# Side-chain swaps in a minibinder against a Streptomyces composite-domain protein

The target is the aminodeoxyfutalosine deaminase/imidazolonepropionase-like composite domain-containing protein from Streptomyces.

Target sequence: MPTLHAADGSPETAVLVDGARIAAVGPYEELAERYEDARLRRWPGILLPGLLNPYAPELLERTYHPDPREADTYGTEPITGERAAEILRSHPARLGASARRGVQRMLAHGTVAVAGELRSRAAQDAVRRAGLAIGQRPPNLPGPPSLSPTPLILLPRPTPGAPARFAVFDVPDTATLVRRGASTCVATVLDGRLAYRAR

Starting binder sequence: EKEVAEISASQIGSVIKYGFEKGELRLIVLENPKVEKTKDKIITTTPFRIIFTKPDGSKDVVRGEFSVEKKLN

Backbone model:
Amino acid sequence: MPTLHAADGSPETAVLVDGARIAAVGPYEELAERYEDARLRRWPGILLPGLLNPYAPELLERTYHPDPREADTYGTEPITGERAAEILRSHPARLGASARRGVQRMLAHGTVAVAGELRSRAAQDAVRRAGLAIGQRPPNLPGPPSLSPTPLILLPRPTPGAPARFAVFDVPDTATLVRRGASTCVATVLDGRLAYRAR
Amino acid sequence: EKEVAEISASQIGSVIKYGFEKGELRLIVLENPKVEKTKDKIITTTPFRIIFTKPDGSKDVVRGEFSVEKKLN
Repeated sequence: MPTLHAADGSPETAVLVDGARIAAVGPYEELAERYEDARLRRWPGILLPGLLNPYAPELLERTYHPDPREADTYGTEPITGERAAEILRSHPARLGASARRGVQRMLAHGTVAVAGELRSRAAQDAVRRAGLAIGQRPPNLPGPPSLSPTPLILLPRPTPGAPARFAVFDVPDTATLVRRGASTCVATVLDGRLAYRAR
Repeated sequence: EKEVAEISASQIGSVIKYGFEKGELRLIVLENPKVEKTKDKIITTTPFRIIFTKPDGSKDVVRGEFSVEKKLN
């Protein structure tokens, strides 16, 4: 059953999803009338094509994302630098689960594609299994690596026939998105699936 | 959006750094890529817009493209 996604702050850019693909894009009222049998998903904020995070190796292979069950030892925040390297060197079997938790953090920030060369099969599998697309890292980005980098990188506008990949940010406009960052994401759709929804 | 300038791929890093240091650059928008496939390789050319937001709220847009080459086995 097709699903019509619309964000209240961007009513001109509703997306009809059928299976894994975009079936139509356009004003909410027109699509809702035309596709009366579609399931409706309404969101606060604005619907955008989703983000490319160009720092996959930095965030998935060189950052340790702690298991919540180990919070007394590692805390809950991502660990970077030499501490991350030591943990992963000492416990190489943890890389896969760490990368999967990193991917979940990316999805919570509206990331639908990643870039940067991954060298670990475990990290490559985490990206592939989540359905994240592979994009190209623009040259000479100044950094630093972040789940909400500056600048934000928006993917091309969703078009009919393309894979259904987009994100919704609870902000009134793009200017507010760039000021507040990608943590304002409330929904991320990959291949038509709701891969992330804010509580 | 008031003005469009076009930059080369080699200028992308310096333009981003300049806009970041001025606090004016927060957004890059990628456009639909062009893919060229030959017998030996795939060349993907991605157009982009770099969007600067000036202190008065107005926007300047700088356009460019970058290409990535992938060799086929």

All structures and binding outcomes here are computed predictions, and none has been measured.

## Strand 2 and its flanking contacts

Round 1 swaps L30D in the binder, and predicted affinity decreases sharply. In the starting design, L30 on strand 2 rests against target I153, L155 and P156, and its backbone hydrogen-bonds to that of target L154. With aspartate, the model cannot place the binder reliably. A short, charged side chain probably suits this nonpolar patch poorly, since burying it means shedding water with little in return. The starting design remains the incumbent.

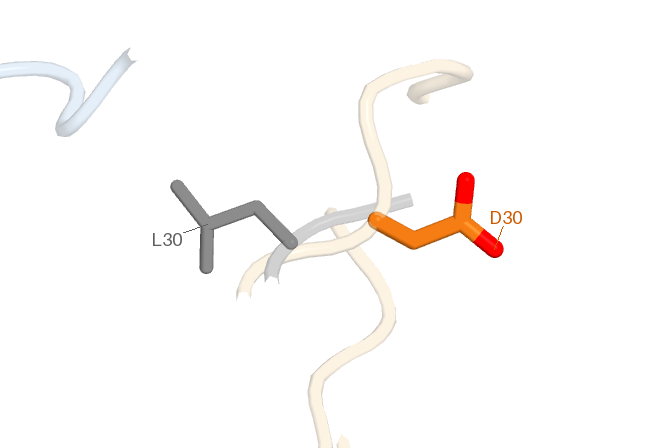
L30D, with the old binder laid onto the new pose, the old side chain gray and the new one orange; target residues are blue in close-ups, though none is near enough to draw here. In every panel, a dashed line is a polar contact in that particular model; the text goes by what most predictions agree on, which may be fewer bonds.

In round 2, I12A leaves predicted affinity about the same and is not kept. I12, on binder helix 1, lies against target P139, which the smaller alanine only grazes. Binder I16 picks up a contact with P139, and binder V29 gains one with target L154, which may offset the loss.

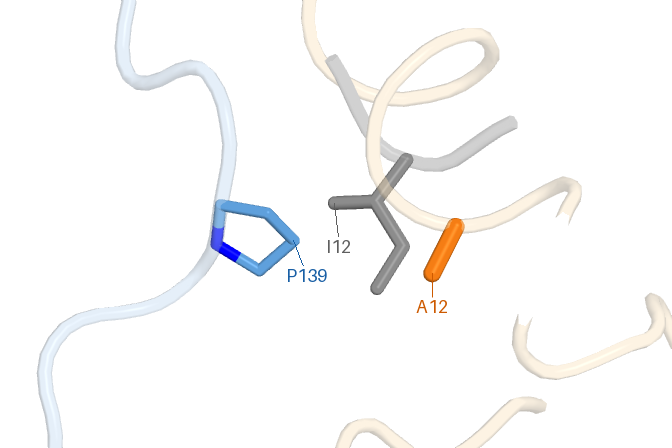
I12A beside target P139.

Round 3 tries P33W, which comes out far behind in the prediction and is dropped. P33, in the binder loop after strand 2, only brushes target P156, whereas tryptophan presses against it and the binder changes position. Binder I12 moves from target P139 to L52, binder I16 reaches target P54 and I153, and binder F66 and V68 lose target Q136. The bulky ring seems to gain its local contact at the expense of the wider fit, though losing proline's rigidity may also matter.

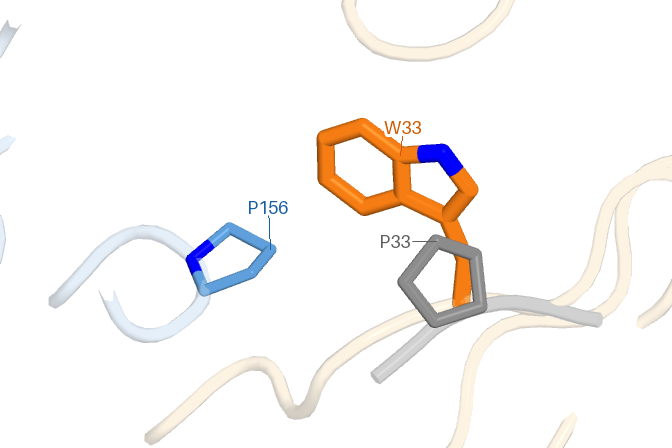
P33W and target P156, with the old binder laid onto the new pose.

With L27E/L30R in round 4, the design is much less likely to bind, by the model, and the incumbent stands. Binder L27 had contacted target L152, L154 and V178, next to the patch covered by binder L30. With both leucines replaced by charged residues, no dependable binding arrangement emerges. The swaps cannot be separated, but together with round 1 the result suggests that this surface disfavors charge.

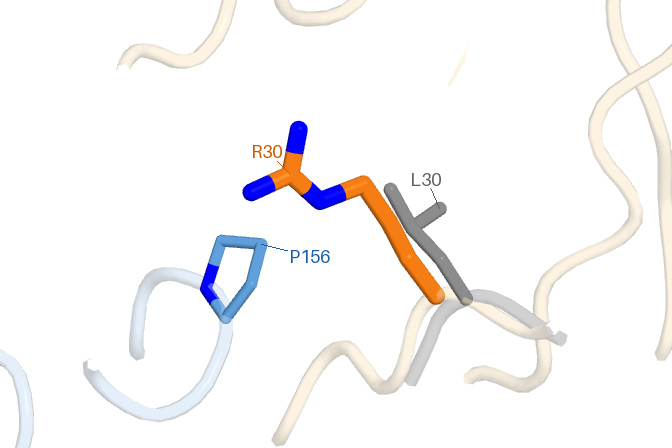
L30R and target P156, with the old binder superposed on the new pose.

## Helix 1 and the surrounding positions

Round 5 introduces F20R, and predicted affinity increases. F20 on binder helix 1 leans on target T150. Arginine keeps that contact and adds a hydrogen bond to the T150 backbone, which a phenyl ring cannot provide. Along the helix, binder A9 gains target P139, binder I16 gains target P151, and binder G13 forms a backbone hydrogen bond with target N140. On strand 2, binder L25 loses target P151, while binder R26 loses target V178 and its backbone bond to target L152. A better-seated helix plausibly outweighs these losses. The F20R design becomes the incumbent.

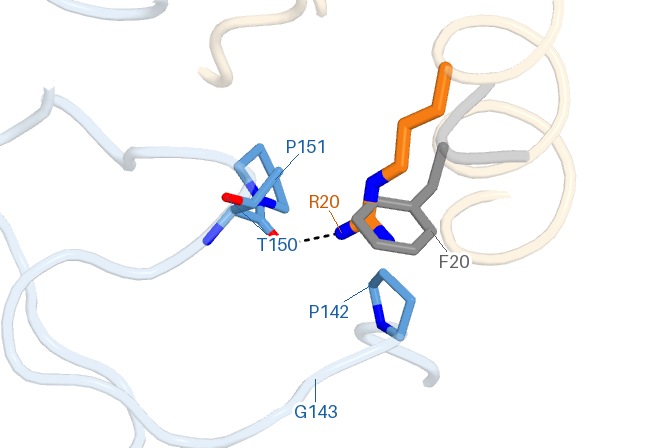
F20R among target P142, G143, T150 and P151.

In round 6, I16P/N32R finishes level with the incumbent in the prediction, and neither swap is retained. Binder I16 had touched target P142 and P151, while proline makes no lasting contact. In the binder loop, N32 had rested on target P156, and arginine only skims P156 and T159. Proline also tends to disturb helices, so the contacts do not explain why this pair is tolerated.

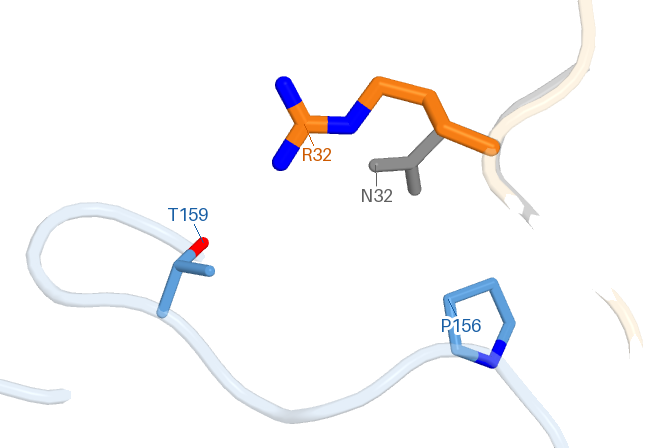
N32R near target P156 and T159.

Round 7 pairs G13L/T46Y, and the design comes out behind in the prediction. Leucine at binder position 13 exchanges the backbone bond with target N140 for contacts with target P138 and L141. On binder strand 4, T46 had grazed target Q136, whereas tyrosine meets target P156. The binder settles differently: its R20 reaches target P142 and G143, its L25 moves from target A175 to P151, and its A9 and I16 lose target P139 and P151, respectively. Either larger side chain could be displacing the helix, and both are discarded.

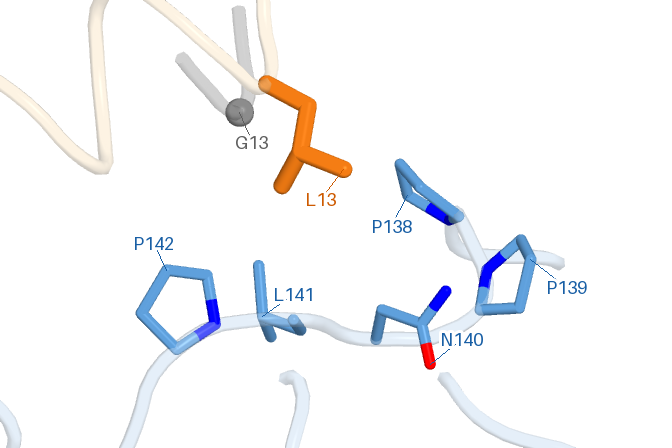
G13L with target P138, P139, N140, L141 and P142, the old binder overlaid on the new pose.

S10Y, in round 8, makes no clear difference to predicted affinity and is not kept. This helix position is peripheral, with serine just reaching target N140 and tyrosine just reaching target P139. The binder nevertheless moves. Its A9 trades target P139 for Q136, its I12 gains target P138, its I16 loses target P142, and its G13 bonds to target N140 in a different way. These changes appear to cancel out.

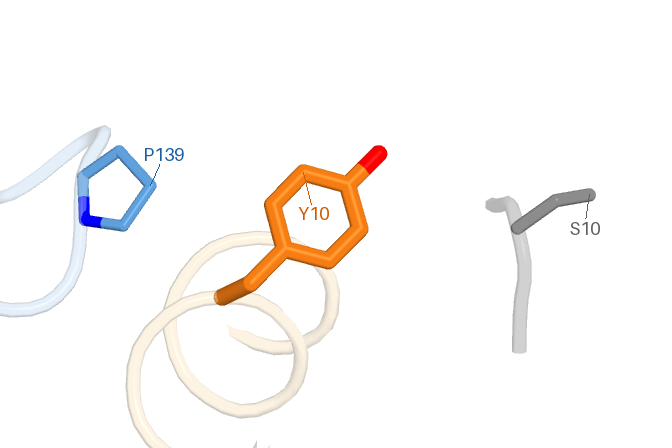
S10Y and target P139, with the old binder laid onto the new pose.

Round 9 tests E3V/Y18E, and the design is more likely to bind, by the model. Neither binder position, 3 in a loop or 18 on helix 1, holds a consistent contact with the target before or after, so the contacts do not account for the gain. An effect on the binder's own fold or charge distribution is possible, and neither swap can be credited alone. Both join F20R in the incumbent.

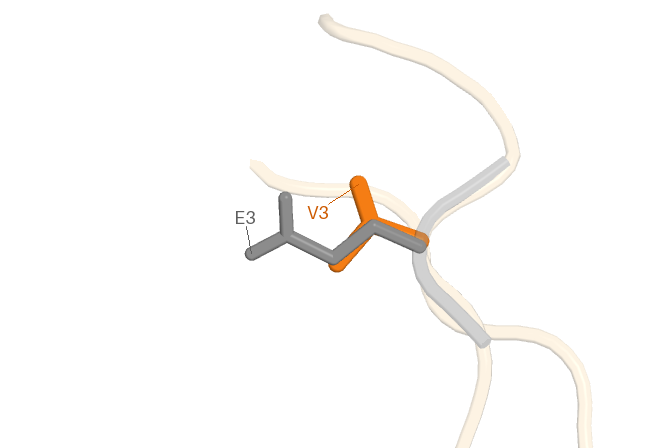
E3V, with no target residue near enough to be drawn.

## Positions facing target P156 and P139

In round 10, E31R leaves the design about as likely to bind, by the model, and is not carried forward. Glutamate and arginine at this binder loop position both make only glancing contact with target P156, which may be why reversing the charge matters little. Elsewhere, binder L25 moves from target A175 and V178 to P151, and binder G13 loses its backbone bond with target N140, without evident net cost.

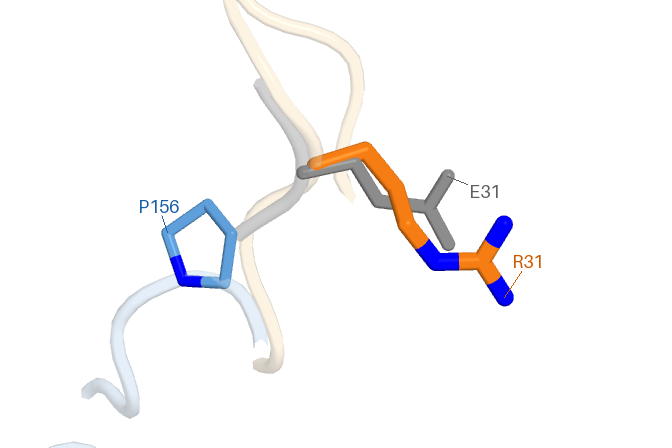
E31R beside target P156.

Round 11 combines I12R/N32D, and predicted affinity decreases steeply. Binder residue 12 moves from target P139 to P138, and residue 32 retains only a trace of its contact with target P156. Binder A9 also loses P139, and the backbone bond between binder G13 and target N140 disappears. Since alanine is tolerated at position 12, a long, charged side chain there is a likelier problem than the absence of isoleucine, but N32D may contribute as much or more. Neither is kept.

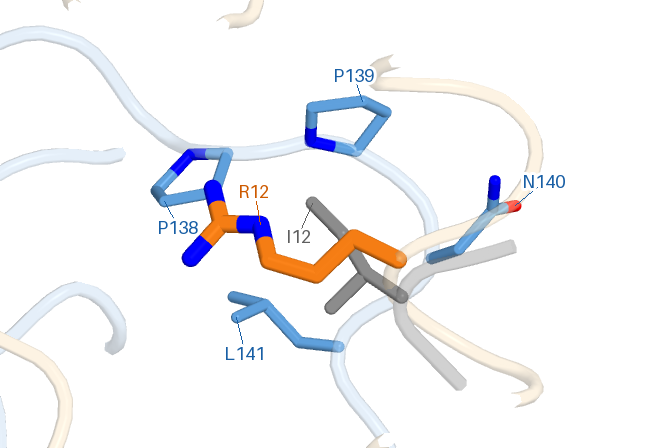
I12R with target P138, P139, N140 and L141.

With A9L in round 12, the design falls far behind in the prediction, and the incumbent holds. A9 on helix 1 sits against target P139 while its backbone hydrogen-bonds to target N140. Leucine keeps the P139 contact but lacks the bond, and binder V29 loses target L154. The small alanine probably permits a close approach that leucine obstructs.

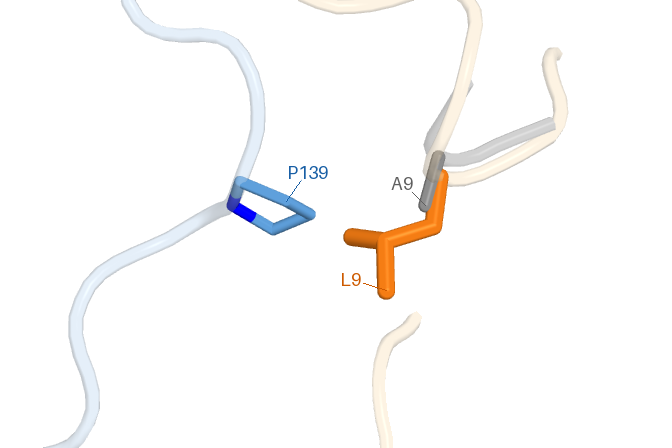
A9L beside target P139.

## The binder's sheet

Round 13 makes the swaps L27N/F66W, and predicted affinity is essentially unchanged. At binder position 27, asparagine keeps target V178 but gives up L152 and L154. On binder strand 5, tryptophan covers target Q136 through P139 just as phenylalanine does, although binder T44 and V68 lose Q136. Both swaps may be tolerated, or one may compensate for the other. Neither is adopted.

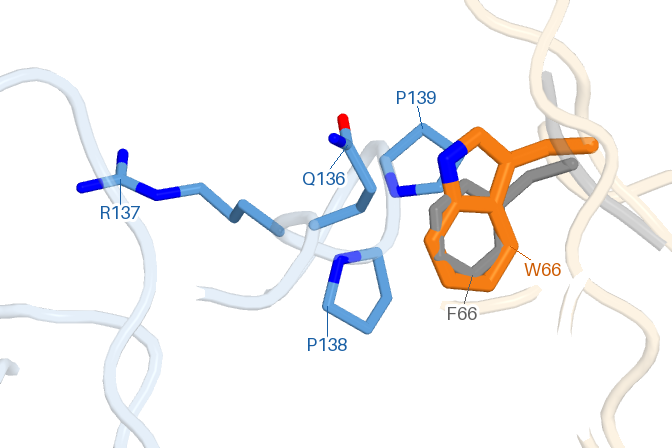
F66W along target Q136, R137, P138 and P139.

In round 14, L25S ties with the incumbent in the prediction and is set aside. L25 on binder strand 2 lies against A175 and V178 in a target helix, while serine scarcely reaches V178. This nonpolar contact apparently contributes little, in keeping with its loss in round 10.

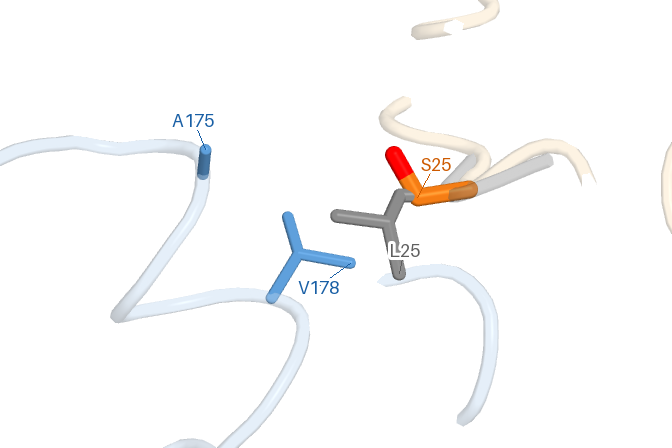
L25S near target A175 and V178.

Round 15 tries R26L/K59A, with no appreciable change in predicted affinity. R26 on binder strand 2 lightly touches target T150, P151, L152 and V178, and leucine does the same for all but T150. On binder strand 5, alanine removes the faint contact of K59 with target T174. Binder R20 gains a hydrogen bond to T150, while binder A9 loses target P139. Both swapped positions appear marginal, and the incumbent stays.

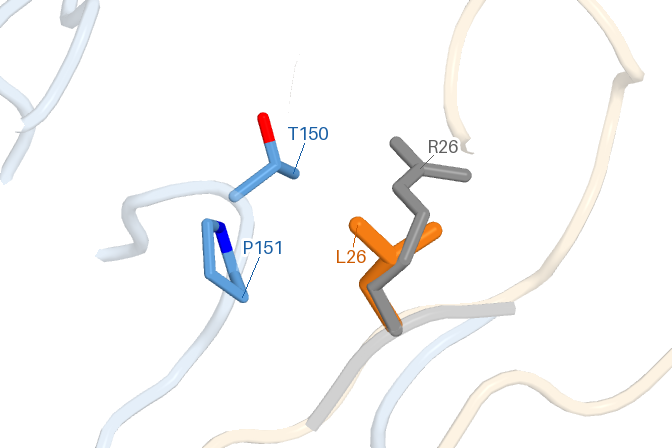
R26L near target T150 and P151.

I28Y, in round 16, makes the design less likely to bind, by the model, and is rejected. I28 on binder strand 2 fits against target P151 and I153, and its backbone pairs with target L152 and L154. Tyrosine preserves all of this and also reaches target P138 and L141, but binder A9 loses target P139. Despite its wider reach, the larger, more polar ring may crowd the target loop that helix 1 rests on.

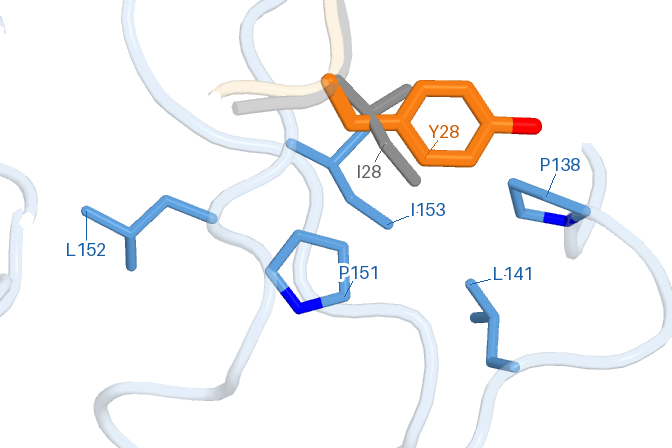
I28Y among target P138, L141, P151, L152 and I153.

Round 17 introduces T53W, which comes out even in the prediction and is not kept. T53 on binder strand 4 only grazes target A175, whereas tryptophan spreads across target T174, A175 and V178. Adding contact with this target helix seems to matter as little as removing it does in round 14.

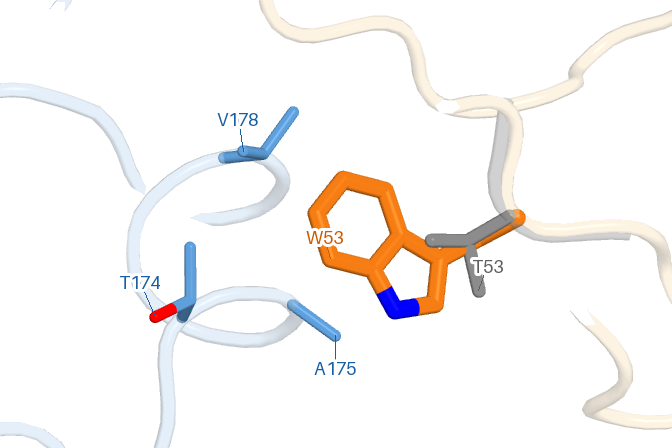
T53W with target T174, A175 and V178.

## The whole interface

The best design in the series is the incumbent from round 9, carrying E3V/Y18E/F20R. It comes out far ahead of the starting design in the prediction, and its interface is modelled with confidence.

Final binder sequence: EKVVAEISASQIGSVIKEGREKGELRLIVLENPKVEKTKDKIITTTPFRIIFTKPDGSKDVVRGEFSVEKKLN

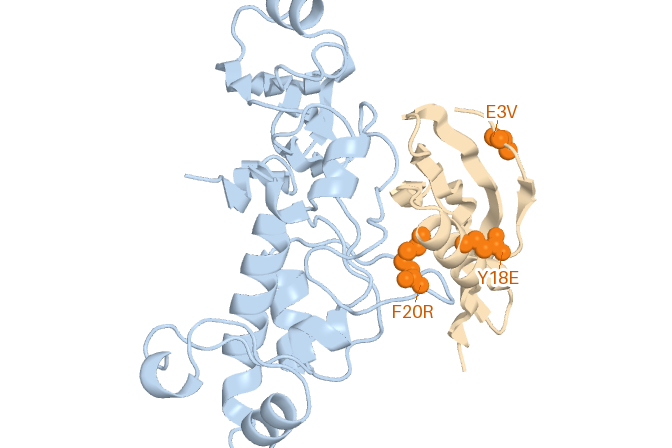
The final complex, with the target pale blue, the binder pale orange and the E3V/Y18E/F20R side chains as orange spheres.

The predictions favor a binder whose strand 2 pairs with the target backbone at L152 and L154 through binder I28 and L30. Aliphatic side chains suit both positions: tyrosine at 28 lowers predicted affinity, and both designs with a charge at 30 fall far behind. Binder L27 and V29 extend this nonpolar contact, and the aromatic F66 covers target Q136 through P139, although L27N/F66W is tolerated as a pair.

On helix 1, the predictions favor small residues facing target P139 and N140: alanine at binder position 9 and, less certainly, glycine at 13. Isoleucine or alanine serves at 12. Arginine is preferred to phenylalanine at 20, though its contact with target T150 is not a steady feature of the final model. Binder V3 and E18 are favored together, with no direct contact to explain why.

The changes to avoid, by the model, are added bulk at binder positions 9, 28 and 33, charge at 30, and the pairs G13L/T46Y and I12R/N32D. Extra contact with the target helix at T174, A175 and V178 brings no predicted benefit.